Our target is a 3-hydroxyacyl-ACP dehydratase from Lactobacillus, an enzyme of fatty acid synthesis, and the binder is a nanobody. Nobody has measured binding here: every structure and outcome comes from prediction.

Target sequence, possibly a single domain: MELNSVQIQAITDYDTPLSFLDKVIQLDETQIQAIANITMGEGFFQGHFPGNPVMPGVLTIQSMVQAAEVYCHEQGIPVPTLSQLKKARFKKMITPGNQLKIILKQTNLEKNKIEFSGEALVNDEIACSANLSFLLND

Starting nanobody: DVQLVESGGGLVQPGGSLRLSCAASESILSIYNLAWYRQGPGEQRELVAVIKISGRTNYADSVKGRFTISRDNAKNMVYLLMSNLRPEDTAVYYCNRGRFAPWGQGTQVTVSS

Predicted complex (target, then binder):
Amino acid sequence: MELNSVQIQAITDYDTPLSFLDKVIQLDETQIQAIANITMGEGFFQGHFPGNPVMPGVLTIQSMVQAAEVYCHEQGIPVPTLSQLKKARFKKMITPGNQLKIILKQTNLEKNKIEFSGEALVNDEIACSANLSFLLND
Amino acid sequence: DVQLVESGGGLVQPGGSLRLSCAASESILSIYNLAWYRQGPGEQRELVAVIKISGRTNYADSVKGRFTISRDNAKNMVYLLMSNLRPEDTAVYYCNRGRFAPWGQGTQVTVSS
């Protein structure tokens, strides 16, 4: 299953500058893969390393959160709320012109909780990894 | 399991109006985004409108300004008010909480000249 940016924004509850995913390239019973394209026009570069813009790590994690929201919606799982972030690693800087590939793999599903192993890649190399836990009945 | 039952379809002339209803099993509208989808003859199922748990709504460009999604949480109902209907709106309409969730039977809307 693939989704474009309009379909993603219809599912998630973010206003335009805070919606980071451009498309979903794969969504199946166990994983989601999505693309975010980083541009100089993104407002989140303002005030972060002037003259050398980088994407803050928290925004990379937020891209993973948005991928989890799309995954849960399409699977018929309750809207998730991030409750825990573990083993977060930030290995590479993300700069304008980079295409960020988000991969979330479901690692646990319970009535009130869903968990993912998450990676963000630039040029097929891991830039960020984390384990994410979400509450499902908030 | 969550059960969603669509109703309110029928035959209508171009320019006419219909209100579709989706009856949900109890107490789900605060935990799932709900959506209307449609499938025309020989076409893939497409998203028409979404109402999110916050109450915010989104529409496909083809129906924006003509269709209104709404809900009544106390009655566990979601509605689609369709106005200024066109022949290309002819489809089976489905209410669902996601594309991998089980589909109901849908309700047929036919807009004929």

The site joins the target's N-terminal region, including the acidic D13 and D15, to the stretch from H73 to V79, where a helix runs into a loop. The nanobody's CDR2 mainly faces the first, and CDR1 and CDR3 mainly the second. Numbering is sequential along each chain, with no antibody scheme. Each candidate is a mutation of the template, our best design so far.

## G98->S

G98->S is worth a look, because it is predicted to impair binding severely. This CDR3 glycine only grazes the target's H73 and E74, yet with serine the model cannot place the nanobody confidently. Perhaps the loop needs glycine's flexibility, or has no room for a side chain. We keep the starting design.

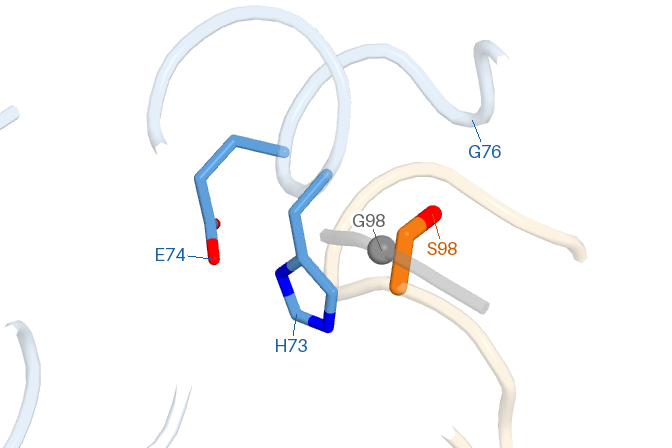
G98->S near target H73, E74 and G76, with the old side chain gray, the new one orange and target residues blue. These views use one predicted model apiece and draw its polar contacts as dashes; the text counts only contacts that most of the models share.

## K52->Y

The modelled complex between the target and the K52->Y variant is far less tight than the template's. In CDR2, K52 hydrogen-bonds to the backbone of target Q9 and T12 and lies against A10, T12 and D13. Tyrosine yields no reliable pose, possibly because a rigid ring cannot stand in for a flexible, charged chain. Lysine stays.

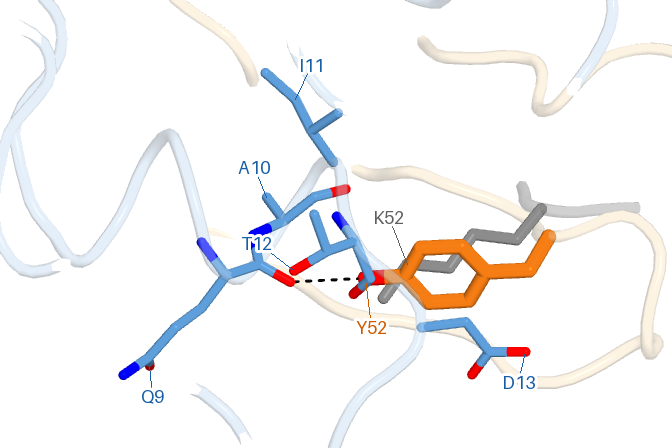
K52->Y with target residues Q9 through D13.

## R99->W

The expected effect of R99->W is that binding gets much weaker. R99, in CDR3, rests against target M1 and E74 and hydrogen-bonds to E74 through its own backbone. Tryptophan could in principle keep those bonds, but no convincing complex emerges. A bulky, neutral ring may be a poor neighbour for that glutamate, and we retain arginine.

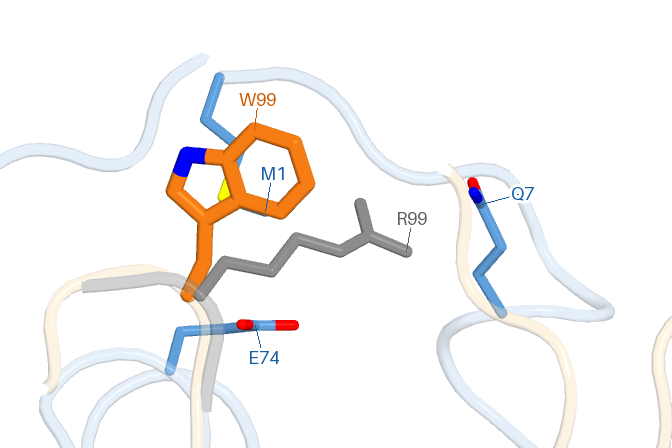
R99->W with target M1, Q7 and E74.

## K52->N

For the K52->N variant, the predicted strength of binding shrinks sharply. Asparagine can donate hydrogen bonds, but again the pose is uncertain. Like tyrosine, it lacks the positive charge and long, flexible reach that probably suit lysine to the target backbone at Q9 and T12. The template stands.

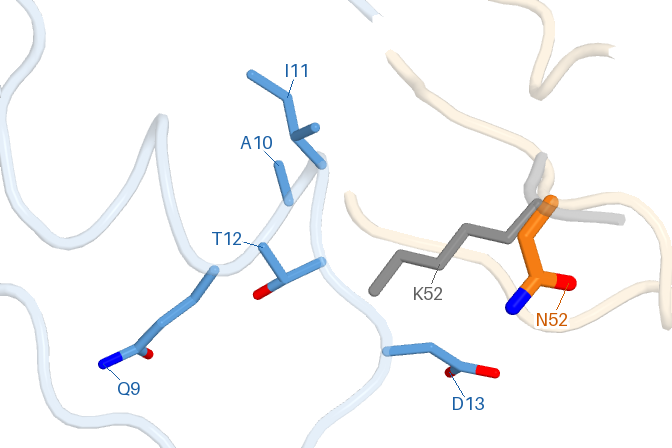
K52->N, laid onto the earlier design's pose, with target Q9 through D13.

## I53->R

For the I53->R variant, the computed affinity holds about steady. Isoleucine in CDR2 leans on target V79; arginine does too, and adds a hydrogen bond to its backbone. Elsewhere, binder R56 gains a bond to the target's D13 backbone, while binder R97's backbone loses one to H73. These changes may simply cancel, and we stay with isoleucine.

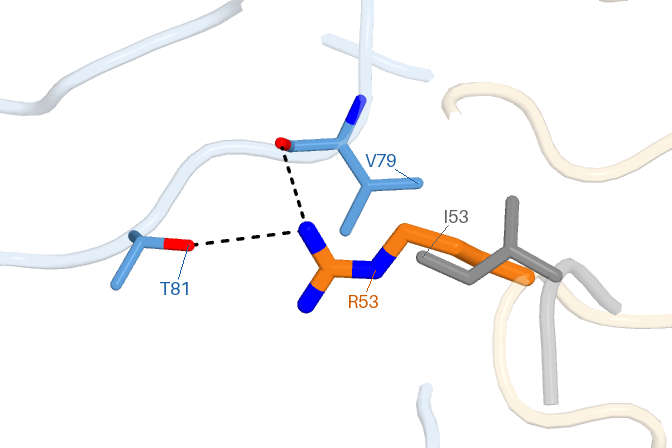
I53->R with target V79 and T81.

## F100->L

F100->L deserves a look, because it improves predicted binding. The CDR3 phenylalanine spreads across target M1, L27, D28, E74 and Q75. Leucine gives up L27 and D28 but keeps the rest, including the backbone hydrogen bond with E74. Shrinking the contact area doesn't itself explain a gain, though the smaller side chain may settle more easily. This candidate becomes the template.

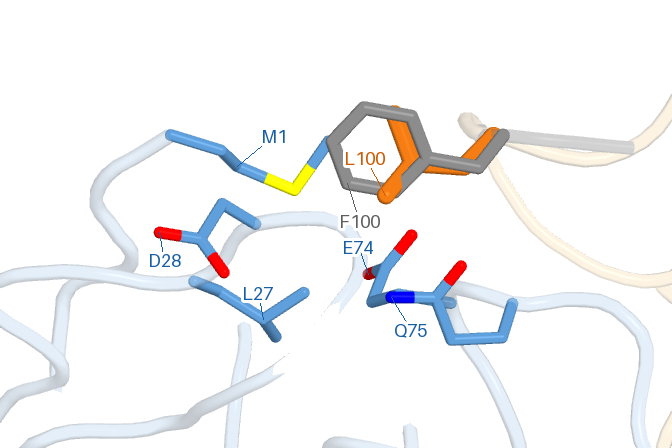
F100->L with target M1, L27, D28, E74 and Q75.

## N33->H

The N33->H variant is predicted to bind the target more tightly than the template does. In CDR1, asparagine hydrogen-bonds to the backbone of target I11. Histidine trades that for contact with V79, and binder R97's backbone bond to target H73 goes too. Seating a ring against valine may be worth more than those bonds. We carry H33 forward with L100.

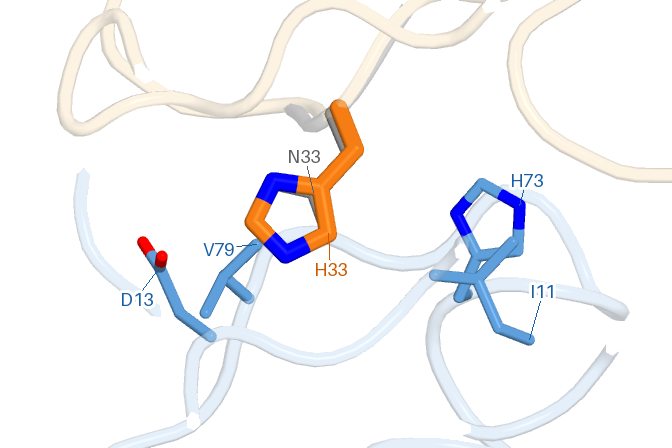
N33->H with target I11, D13, H73 and V79.

## A101->H

The predicted effect of A101->H is that binding gets much weaker. This CDR3 alanine just brushes target E74, Q75 and G76, whereas histidine presses against G76. Binder H33 even gains a hydrogen bond to target E69, and binder R56 one to the D13 backbone. The contacts don't explain the loss, though a larger residue might strain the loop. Alanine remains.

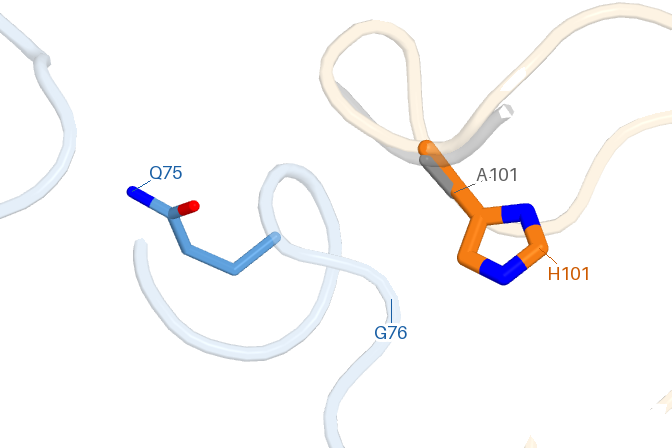
A101->H with target Q75 and G76.

## R99->H

For the R99->H variant, the expected strength of binding drops steeply. In the current template, R99 touches target M1, L3 and E74 and forms a salt bridge with E74. Histidine keeps the backbone bonds, but loses L3 and replaces the bridge with an ordinary hydrogen bond. Nearby, binder L100 leaves M1, and binder R97 swaps its bond to G76 for one to H73. Taken with tryptophan, this suggests that length and positive charge matter here. We keep R99.

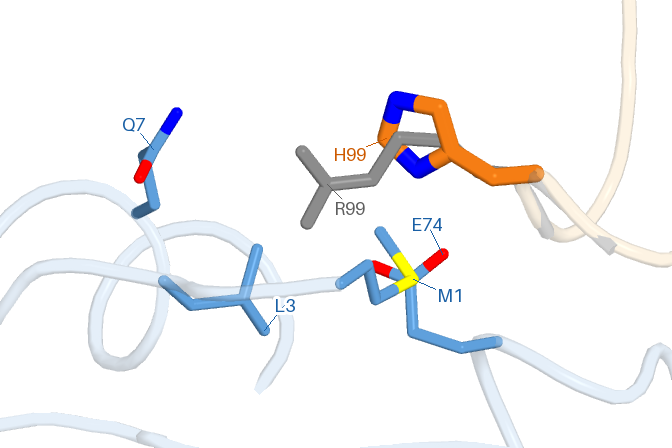
R99->H with target M1, L3, Q7 and E74.

## R56->Y

For the R56->Y variant, the predicted affinity declines greatly. This CDR2 arginine forms salt bridges with target D13 and D15. Tyrosine finds no lasting contact, and binder S54 loses its hydrogen bond to D13, although R97 regains its bond to H73. The acidic patch appears to need a positive partner, so arginine stays.

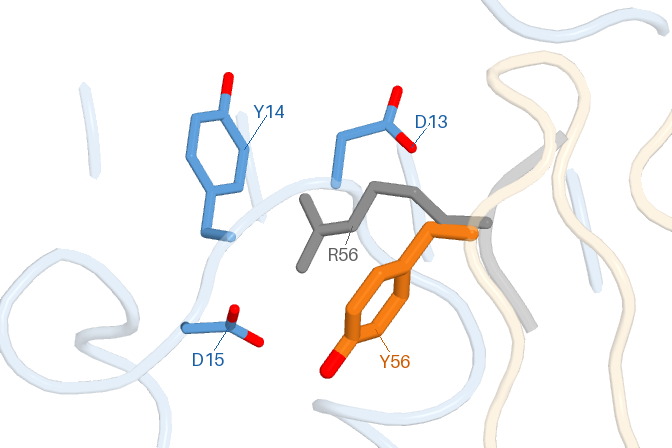
R56->Y with target D13, Y14 and D15.

## H33->L

H33->L merits a look, because it badly impairs modelled binding. Since H33 rests on target V79, leucine might seem a natural partner, yet it gives no trustworthy pose. Hydrophobic contact alone seems insufficient at a position where polar asparagine and histidine both support a complex. The template is unchanged.

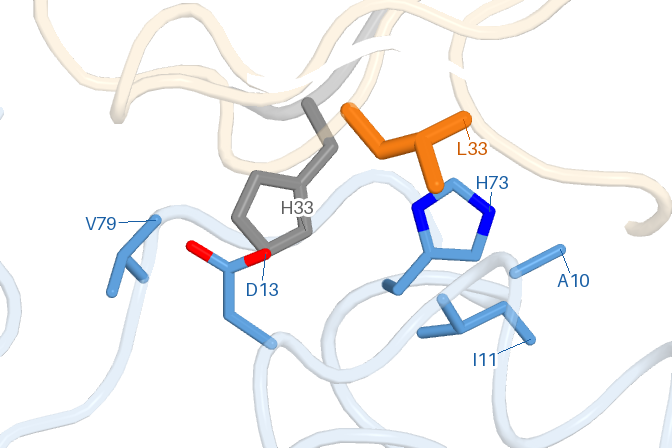
H33->L with target A10, I11, D13, H73 and V79.

## H33->S

The predicted complex with the H33->S variant is much looser than the template's. Serine only skims target H73 and V79, and contacts gained by binder K52 with A10 and R97 with H73 don't compensate. Across the residues tried, this position seems to need both polarity and enough size to reach the target. We hold on to histidine.

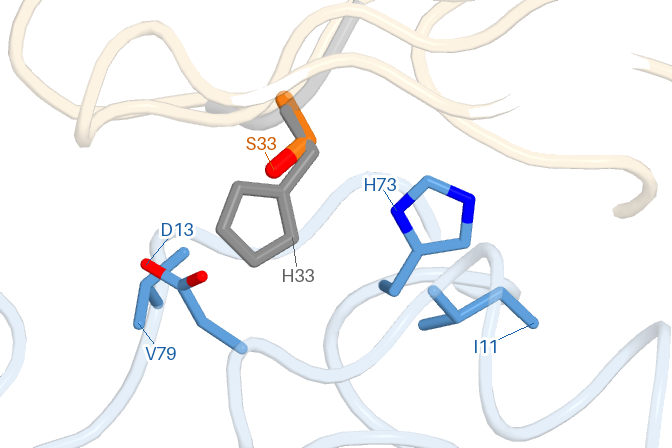
H33->S with target I11, D13, H73 and V79.

## N58->F

The expected effect of N58->F is that binding gets stronger. The CDR2 asparagine touches target A10, while phenylalanine covers both A10 and V6. These nonpolar side chains lie on neighbouring turns of a helix, and an aromatic ring plausibly buries them better than an amide can. F58 joins H33 and L100 in the template.

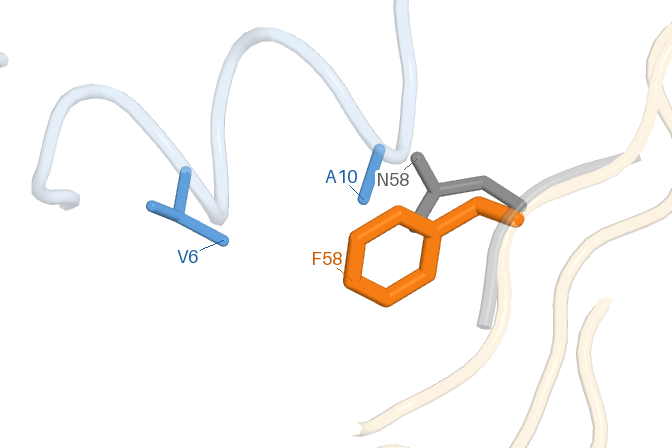
N58->F with target V6 and A10.

## I53->W

For the I53->W variant, the computed strength of binding shrinks. Tryptophan meets target V79, just as isoleucine does, and binder H33 gains contact with H73 and a hydrogen bond to the I11 backbone. Those contacts leave the decline unexplained. Since flexible arginine was tolerated earlier, rigid bulk may be the trouble. Isoleucine stays.

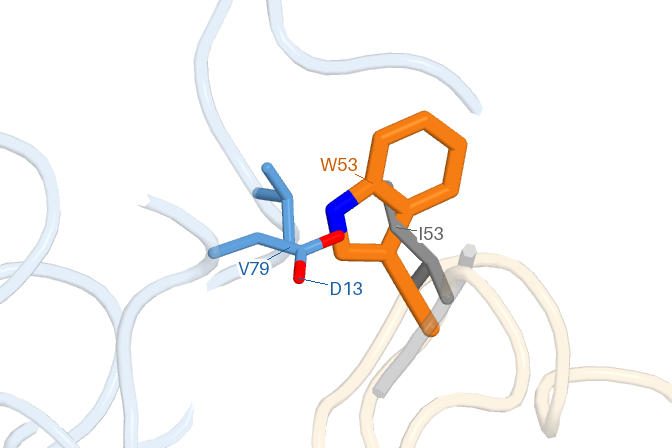
I53->W with target D13 and V79.

## Y32->L

For the Y32->L variant, the modelled affinity falls a long way. The CDR1 tyrosine lies along target G76, I77 and P78, which leucine hardly reaches. Binder H33 picks up a bond to the I11 backbone and R99 touches L3, without making up the difference. A flat ring probably suits this loop, as aromatics often stack well on proline. We keep tyrosine.

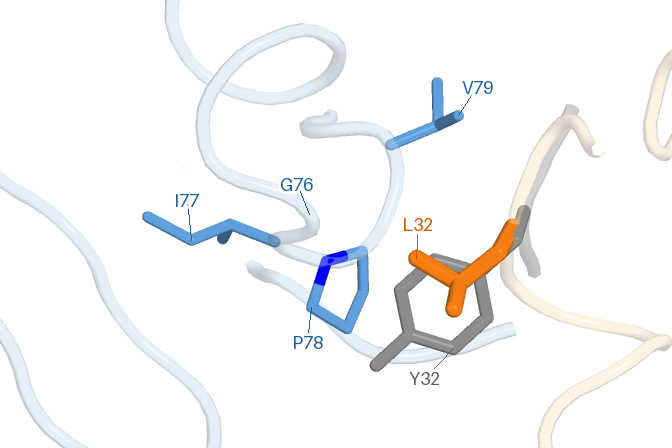
Y32->L with target G76, I77, P78 and V79.

## What the target asks of a binder

The best design carries N33->H + N58->F + F100->L. Its modelled interface is confident, and it is predicted to bind far better than the starting nanobody.

Final sequence: DVQLVESGGGLVQPGGSLRLSCAASESILSIYHLAWYRQGPGEQRELVAVIKISGRTFYADSVKGRFTISRDNAKNMVYLLMSNLRPEDTAVYYCNRGRLAPWGQGTQVTVSS

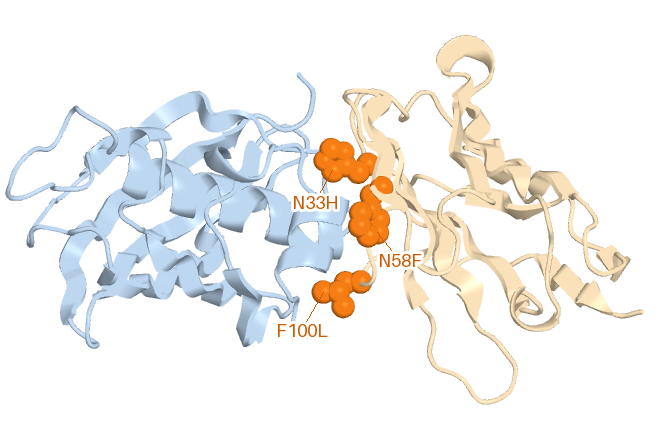
The final complex, with the target pale blue, the binder pale orange and side chains that differ from the start as orange spheres.

The predictions favor long, positive side chains at three binder positions: K52 against the target backbone at Q9 and T12, R56 at D13 and D15, and R99 at E74. Every neutral replacement tried there costs heavily.

They also favor well-matched shapes: aromatic Y32 along the target's G76 to P78, polar H33 and aliphatic I53 beside V79, aromatic F58 over V6 and A10, and the more compact L100 against M1, E74 and Q75. Binder I31, V50, S54 and R97 contribute contacts as well, but remain untested.

The predictions argue against enlarging the binder's G98 or A101, however little they touch, and against leucine at 32 or 33, serine at 33 and tryptophan at 53. On this target, an extra hydrogen bond is no guarantee of better predicted binding.